Designing a nanobody against a KaiB domain-containing protein

The target was a KaiB domain-containing protein from Bacteroidota, possibly a single domain of a longer chain.

Target sequence: MEPLLDPADGPEEAAGPEYLLHLYITGATNNSTRAVRNIKEICEEHLKGRYELLIVDVYQQPELAQEKDLIGVPTLIKLRPGLVRRMVGDFSDRERVLKALGVIPPATVIGNE

The binder was a nanobody of 126 residues, numbered sequentially along the chain and not by an antibody scheme.

Starting sequence: DVQLVESGGGLVQAGGSLRVSCAASGRTSSIQVMGWFRQAPGKEREFVAAITWIFGDTYYADSVKGRFTISRDSAKNTVYLQMNSLKPEDTAVYYCAAGGLIYVTRISEADVYIYWGQGTQVTVSS

Here is the predicted structure of the unmutated complex.
Amino acid sequence: MEPLLDPADGPEEAAGPEYLLHLYITGATNNSTRAVRNIKEICEEHLKGRYELLIVDVYQQPELAQEKDLIGVPTLIKLRPGLVRRMVGDFSDRERVLKALGVIPPATVIGNE
Amino acid sequence: DVQLVESGGGLVQAGGSLRVSCAASGRTSSIQVMGWFRQAPGKEREFVAAITWIFGDTYYADSVKGRFTISRDSAKNTVYLQMNSLKPEDTAVYYCAAGGLIYVTRISEADVYIYWGQGTQVTVSS
């Protein structure tokens, strides 16, 4: 059986999605439901057509949770672009998520002169 | 070790309705998404609709939005496709498919689904 658990087995050249995101959740809990909703909204509002999102329920795929050394859930992992970034929570602070994803830059010089 | 069995196909007049079903058996706890693809003679298989198991989020091809509704009965491990306002262009073999991971942005791609049924024929006469 071809491994379905290898989301990075596609080509790594520029033809793939600019943003590669994995969201790990624990079933249909309140936190997981909010996290899924928030990430889908952020991605469609800011990254439409530029991202790939995989959602993993760690209750159904516990080996993936162990493999990624998750310290909490929900966890969002940005695999591309740039450095791998990990965020834990329900992602209700949209600006914080956008900054961590590199969609908006960190705060620049105060006053933007 | 997951088997998918479609049922409910048949002949229907244009403008009519038909409901197809897909029952999953075997190692069904591994299923996270189920959906429908269709293939008309001489055409490539195309995505129709999908539903995620945990959240019930639904996805539709543009060609069927507003006419088709996918739903699930998790107690029976069964998905349904209610097809309304049928057109001759909807004539195809409809295949049930299931996958173990939720590829949100790739949900319409056949290669993210690992289990497939044998298909049920839907024929829409004018």

The site on the target combined a helical face (T33, V36, R37 and K40), strand residues (I25 and Y51 through D57) and nearby loops (G27, A28, Q60 and Q61). The nanobody's CDR2 loop lay against the helical face, while CDR3 paired with the strand running through target L53 and I55.

All structures and binding effects here were computed, and experiments would be needed to confirm them. Each design was made from, and compared with, the best one so far, called the parent sequence. Mutations always refer to the binder.

1. The first design made the mutation V104I in CDR3, where valine packed against target L53 and I55 and shared a backbone hydrogen bond with L53. Carrying V104I, the nanobody was predicted to be a weaker binder than the parent sequence. Isoleucine kept those contacts and also reached target K40, while binder L101 lost touch with target Q61. The extra methyl group may have crowded a closely fitted spot. Valine stayed.

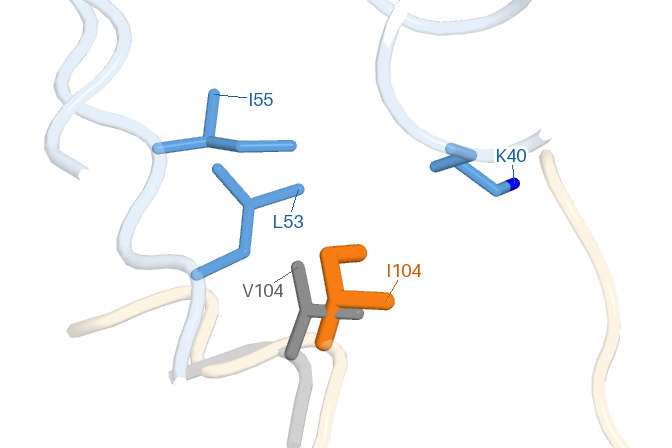
V104I is shown with target K40, L53 and I55, with the old side chain in gray, the new one in orange and target residues in blue. Throughout, dashed lines are the polar contacts of just the one model drawn; only those that persist from model to model count as bonds in the text.

2. Y115F removed the hydroxyl from a CDR3 tyrosine that had no steady contact with the target. Once Y115F was in the sequence, computed affinity was essentially unchanged. Phenylalanine made no lasting contact either, which probably explained the indifference. The mutation was not kept.

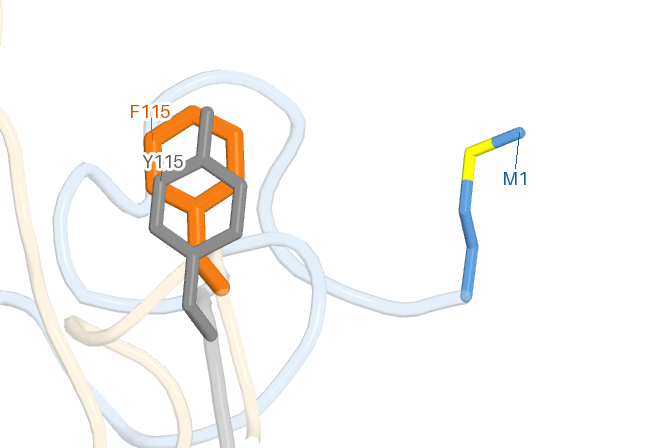
Y115F is shown with target M1.

3. Y103W enlarged a CDR3 ring that rested on target L54. Introducing Y103W lowered the predicted affinity. Tryptophan still covered L54 and extended to target E52, and the backbone of binder G100 gained a hydrogen bond to target Q61. The added contacts did not explain the decline, though the bulkier ring may have fitted poorly. The parent sequence stood.

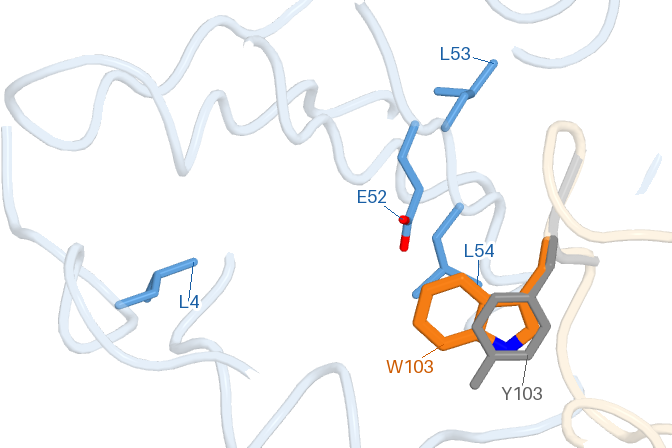
Y103W is shown with target E52, L53 and L54.

4. This design combined Q32L in CDR1 with Y103H in CDR3. The glutamine grazed target D57 and Q60, and the tyrosine lay on target L54. With this pair, the nanobody was predicted to bind more tightly than the parent sequence. Leucine and histidine touched the same partners as their predecessors, so contacts offered no explanation, and this comparison could not divide the credit. Both mutations were carried forward.

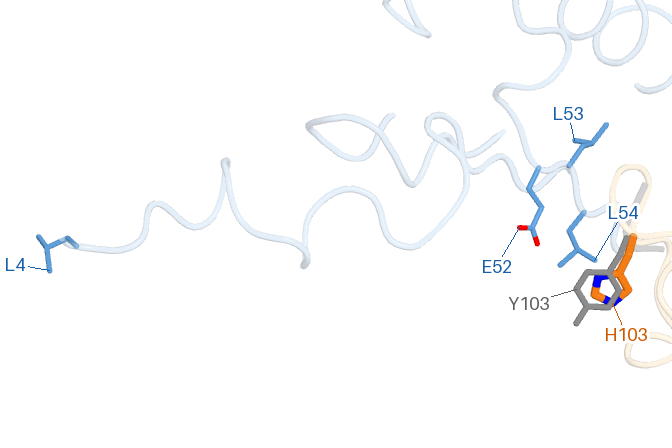
Y103H is shown with target E52, L53 and L54.

5. Y59E in CDR2 came with R106K in CDR3. The tyrosine hydrogen-bonded to target K40, and the arginine packed against target E52 and formed a salt bridge with it. When both were introduced, the model showed much looser binding. Glutamate found no steady partner, despite a charge complementary to K40, and lysine only brushed E52. Binder T105 also lost its contact with E52 and its hydrogen bond to the target L53 backbone. Weakening polar contacts in both loops probably added up, and the pair was dropped.

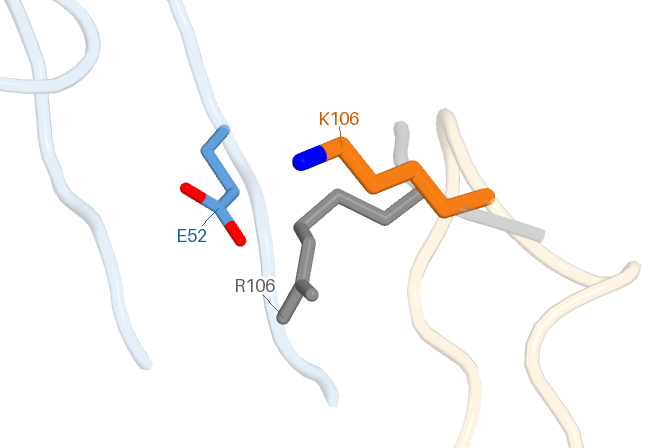
R106K is shown with target E52.

6. V104L returned to the valine that sat against target L53 and I55. Carrying V104L, the nanobody was expected to be a weaker binder than the parent sequence. Leucine preserved the backbone bond to L53 but traded packing on target I55 for packing on K40. Like isoleucine, it may have been too large for the space. Valine was retained.

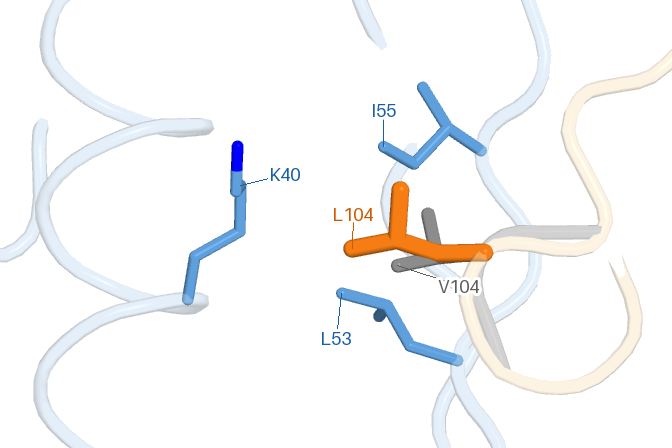
V104L is shown with target K40, L53 and I55.

7. T105G removed a CDR3 side chain that packed against target Y51 and E52 and hydrogen-bonded to the backbone of L53. Once T105G was in the sequence, predicted affinity was far lower. The model could not place the nanobody reliably, so no new contacts could be read. Threonine favors an extended backbone whereas glycine is very flexible, and the mutation probably cost both packing and order. It was discarded.

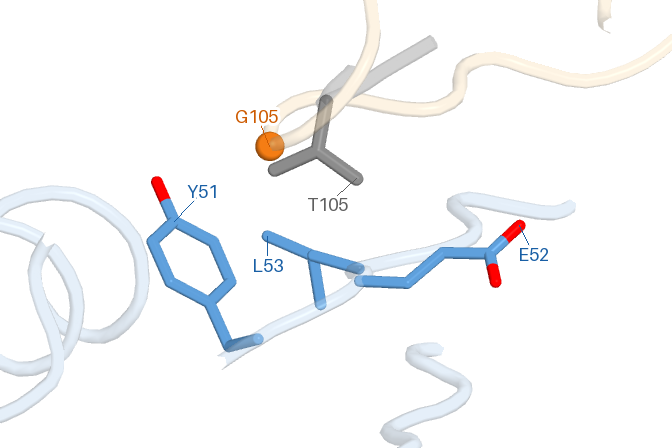
T105G is shown with target Y51, E52 and L53.

8. F55I replaced a CDR2 aromatic ring that touched target I25, T33 and V36. Introducing F55I raised the predicted affinity. Isoleucine packed along the helix on target T33, V36 and R37, while neighboring binder I54 took over the contact with target I25. A compact, branched hydrophobic group apparently suited the helical face better than a flat ring. F55I joined the parent sequence.

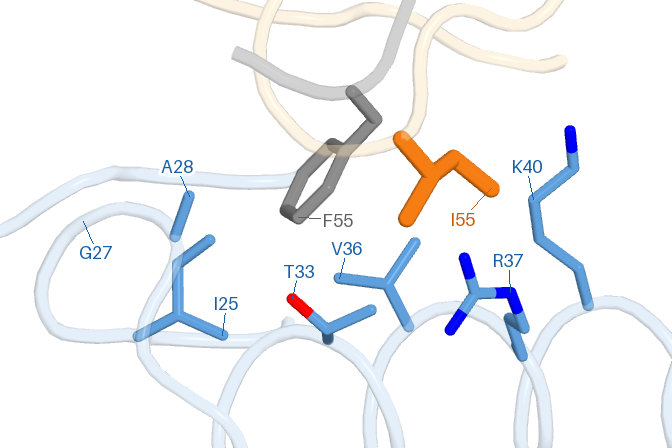
F55I is shown with target I25, T33, V36 and R37.

9. I55G was paired with V104I. The binder's isoleucine covered target T33, V36 and R37, and its valine lay against target L53 and I55. This double mutant was predicted to bind much more loosely than the parent sequence. Glycine kept only a faint contact with T33, while I104 again reached target K40. Stripping the helix contact probably deepened the penalty seen earlier for V104I, although I55G was never tested alone. Neither was kept.

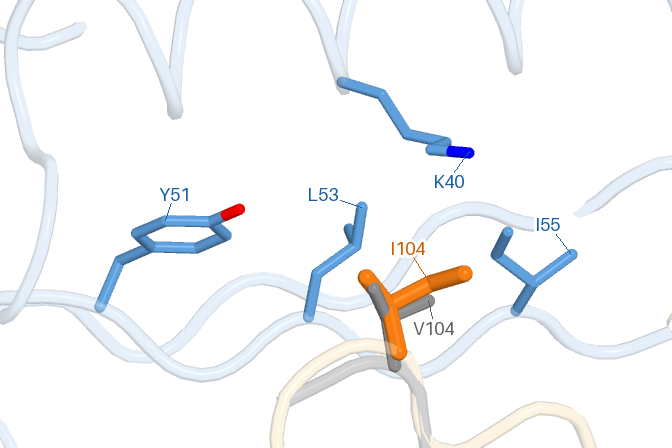
V104I is shown with target K40, Y51, L53 and I55.

10. D57N neutralized the CDR2 aspartate that formed a salt bridge with target K40. When D57N was introduced, the prediction was far looser binding. No dependable binding geometry emerged. Asparagine is nearly the same size and shape as aspartate, so the missing negative charge was the likely cause. Aspartate stayed.

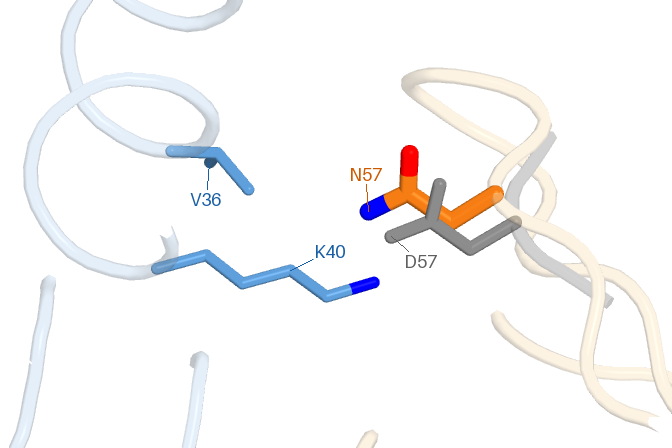
D57N is shown with target V36 and K40.

11. H103Y restored the original tyrosine in place of the histidine lying on target L54. Carrying H103Y, the nanobody was modelled as a weaker binder than the parent sequence. Tyrosine packed on the same residue, so the contacts did not explain the difference. The reversal did isolate a benefit from histidine and, together with the tryptophan result, suggested that a smaller ring fitted best. Histidine remained.

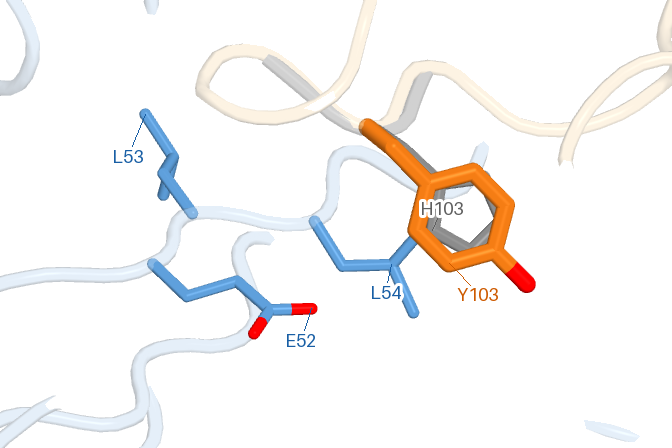
H103Y is shown with target E52, L53 and L54.

12. L32V shortened the CDR1 leucine, which by then packed against target D57. Once L32V was in the sequence, computed affinity was lower. Valine touched target Q60 and Q61 instead, and binder I55 moved from target T33 and V36 toward I25 and A28. Leucine's reach may have helped keep the neighboring CDR2 loop seated on the helix. The parent sequence was unchanged.

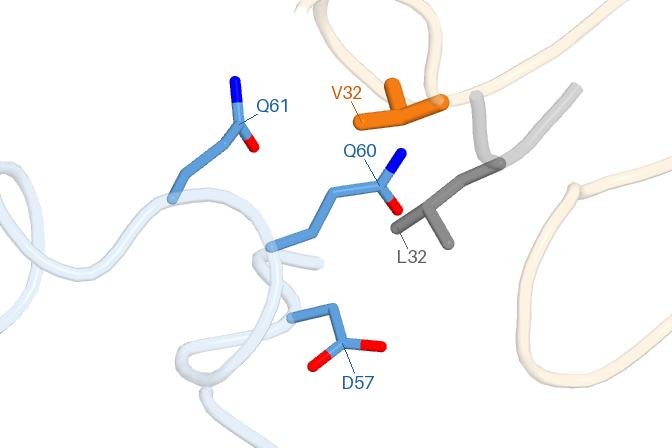
L32V is shown with target D57, Q60 and Q61.

13. D57T put a small hydroxyl-bearing residue in place of the binder aspartate paired with target K40. Introducing D57T sharply lowered the predicted affinity. As with asparagine, the model found no trustworthy arrangement of the complex. The same result from different neutral side chains strengthened the inference that the charge mattered. The mutation was dropped.

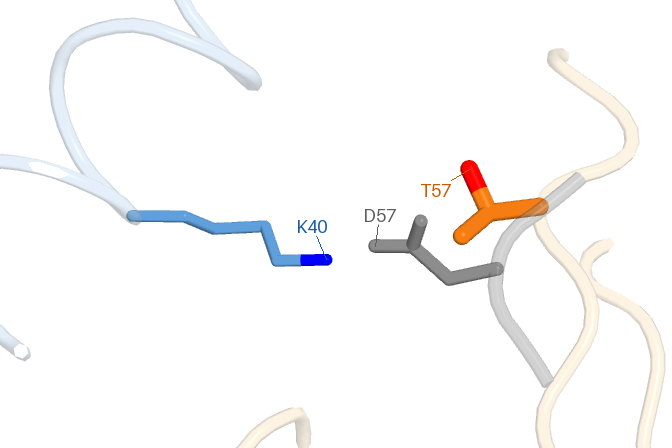
D57T is shown with target K40.

14. R106K was tested alone, replacing the arginine that packed and paired with target E52. With this mutation, the nanobody was predicted to bind more loosely than the parent sequence. Lysine kept both the packing and the salt bridge, but binder T105 lost its hydrogen bond to the target L53 backbone. Arginine's broad guanidinium group may have held this end of the loop better than a single amino group. The decline was smaller than in design 5, hinting that Y59E had contributed there. Arginine stayed.

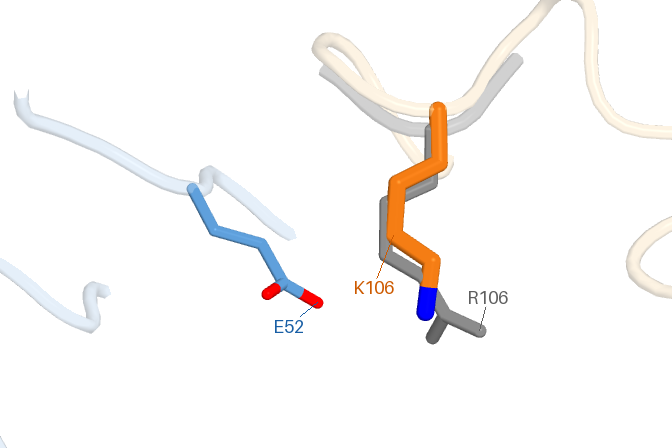
R106K is shown with target E52.

15. I54Y and V104W placed large rings in CDR2 and CDR3. The isoleucine packed on target I25 and G27, and the valine on target L53 and I55. When both went in, the model showed much looser binding. Tyrosine left I25, touched target G27 and A28, and hydrogen-bonded to target D57. Tryptophan spread to target V36 and K40 but lost the backbone bond to L53, and binder L32 came off target D57. The bulk may have disturbed the strand pairing, though the two effects could not be separated. Both were discarded.

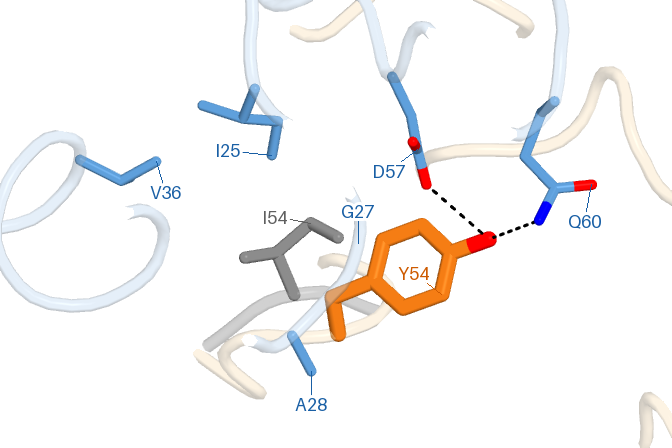
I54Y is shown with target I25, G27, A28 and D57.

16. V104I was tried alone on the current parent sequence, where valine still packed against target L53 and I55. Carrying V104I, the nanobody was again predicted to be a weaker binder. This time isoleucine reproduced valine's contacts without reaching target K40, so touching that lysine could not be the general explanation. A tight limit on size remained the simplest reading, and valine was kept.

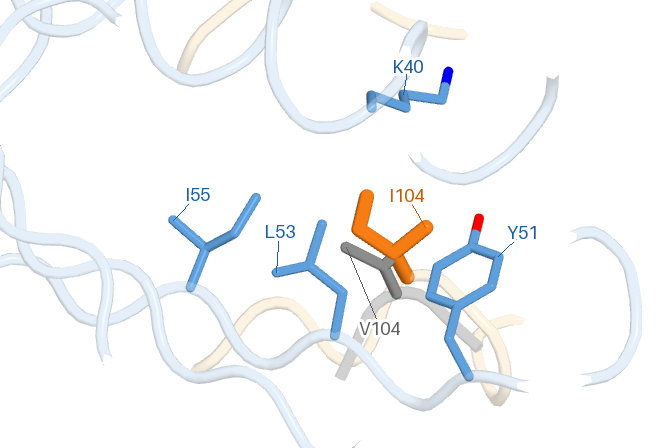
V104I is shown with target K40, Y51, L53 and I55.

17. G100K added a long side chain to a CDR3 position that only skimmed target Q61. Once G100K was in the sequence, predicted affinity was higher. Lysine packed against Q61, probably using its long aliphatic stem to cover surface that glycine could not. Binder T105 lost its hydrogen bond to the target L53 backbone, so that bond did not appear indispensable. G100K was carried forward.

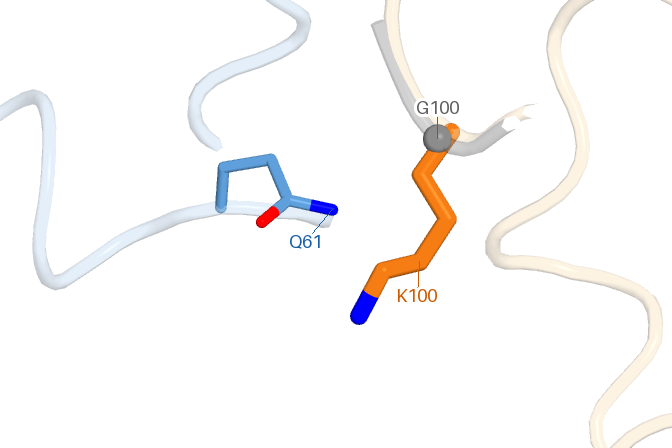
G100K is shown with target Q61.

18. I102L changed the branching of a CDR3 residue that packed on target I55 and shared a backbone hydrogen bond with it. Introducing I102L left the predicted affinity about the same. Leucine preserved both interactions, and nearby contacts shifted, including the return of the bond between binder T105 and target L53. Either hydrophobic shape seemed adequate with the backbone pairing intact. The parent sequence kept isoleucine.

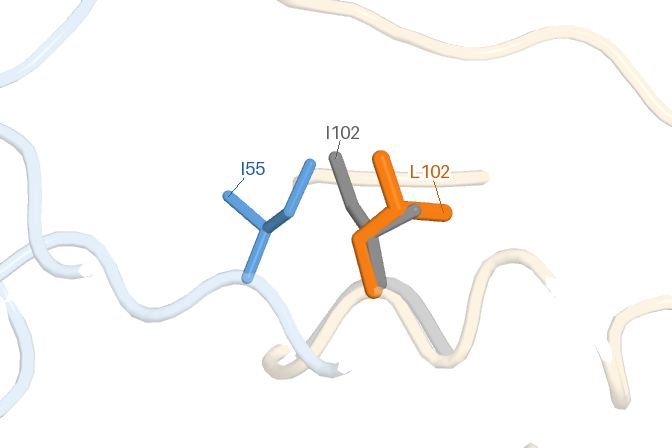
I102L is shown with target I55.

19. T105G was revisited, with the threonine now packing on target Y51 and E52 but lacking its hydrogen bond. With this mutation, the nanobody was predicted to bind more loosely than the parent sequence. Glycine made only slight contact with Y51, and binder V104 shifted from target I55 toward Y51. The penalty was milder than in design 7, but again suggested that threonine supplied packing and steadied the loop. Threonine stayed.

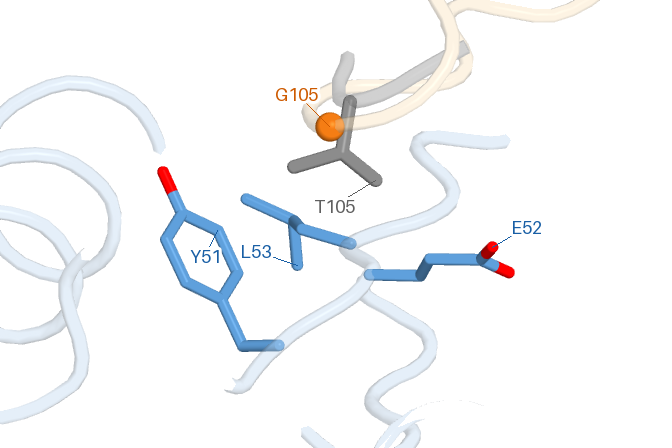
T105G is shown with target Y51, E52 and L53.

The best design overall was design 17, which carried Q32L, F55I, G100K and Y103H. It was predicted to bind far better than the starting nanobody, and its interface was modelled with confidence.

Final sequence: DVQLVESGGGLVQAGGSLRVSCAASGRTSSILVMGWFRQAPGKEREFVAAITWIIGDTYYADSVKGRFTISRDSAKNTVYLQMNSLKPEDTAVYYCAAGKLIHVTRISEADVYIYWGQGTQVTVSS

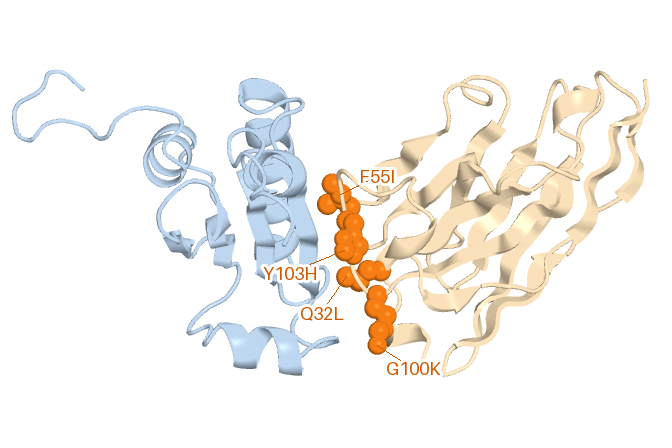
The whole final complex is shown with the target in pale blue, the binder in pale orange and the side chains that differ from the start as orange spheres.

Along the target's strand, the predictions favored a CDR3 whose residues 102 and 104 paired backbones with target I55 and L53. Binder position 102 accepted isoleucine or leucine, but 104 preferred valine to every larger residue tried. Histidine suited 103 over target L54, threonine suited 105 against target Y51 and E52, and arginine suited 106 beside E52. Binder L101, never varied, covered target L54, V56 and Q61, and lysine at 100 added packing on Q61.

On the helical side, the predictions favored a negative charge at binder position 57 to meet target K40, with binder Y59 hydrogen-bonding alongside. They also favored compact hydrophobic residues in CDR2, with binder I55 on target T33, V36 and R37 and binder I54 by target I25 and G27. In CDR1, leucine at 32, against target D57, was preferred to valine.

The changes to avoid, by these predictions, were neutralizing binder D57, adding bulk at 103 or 104, swapping arginine for lysine at 106, and cutting back to glycine at 105 and probably at 55. Extra contacts alone were a poor guide, since several designs touched more of the target and were still predicted to bind less well.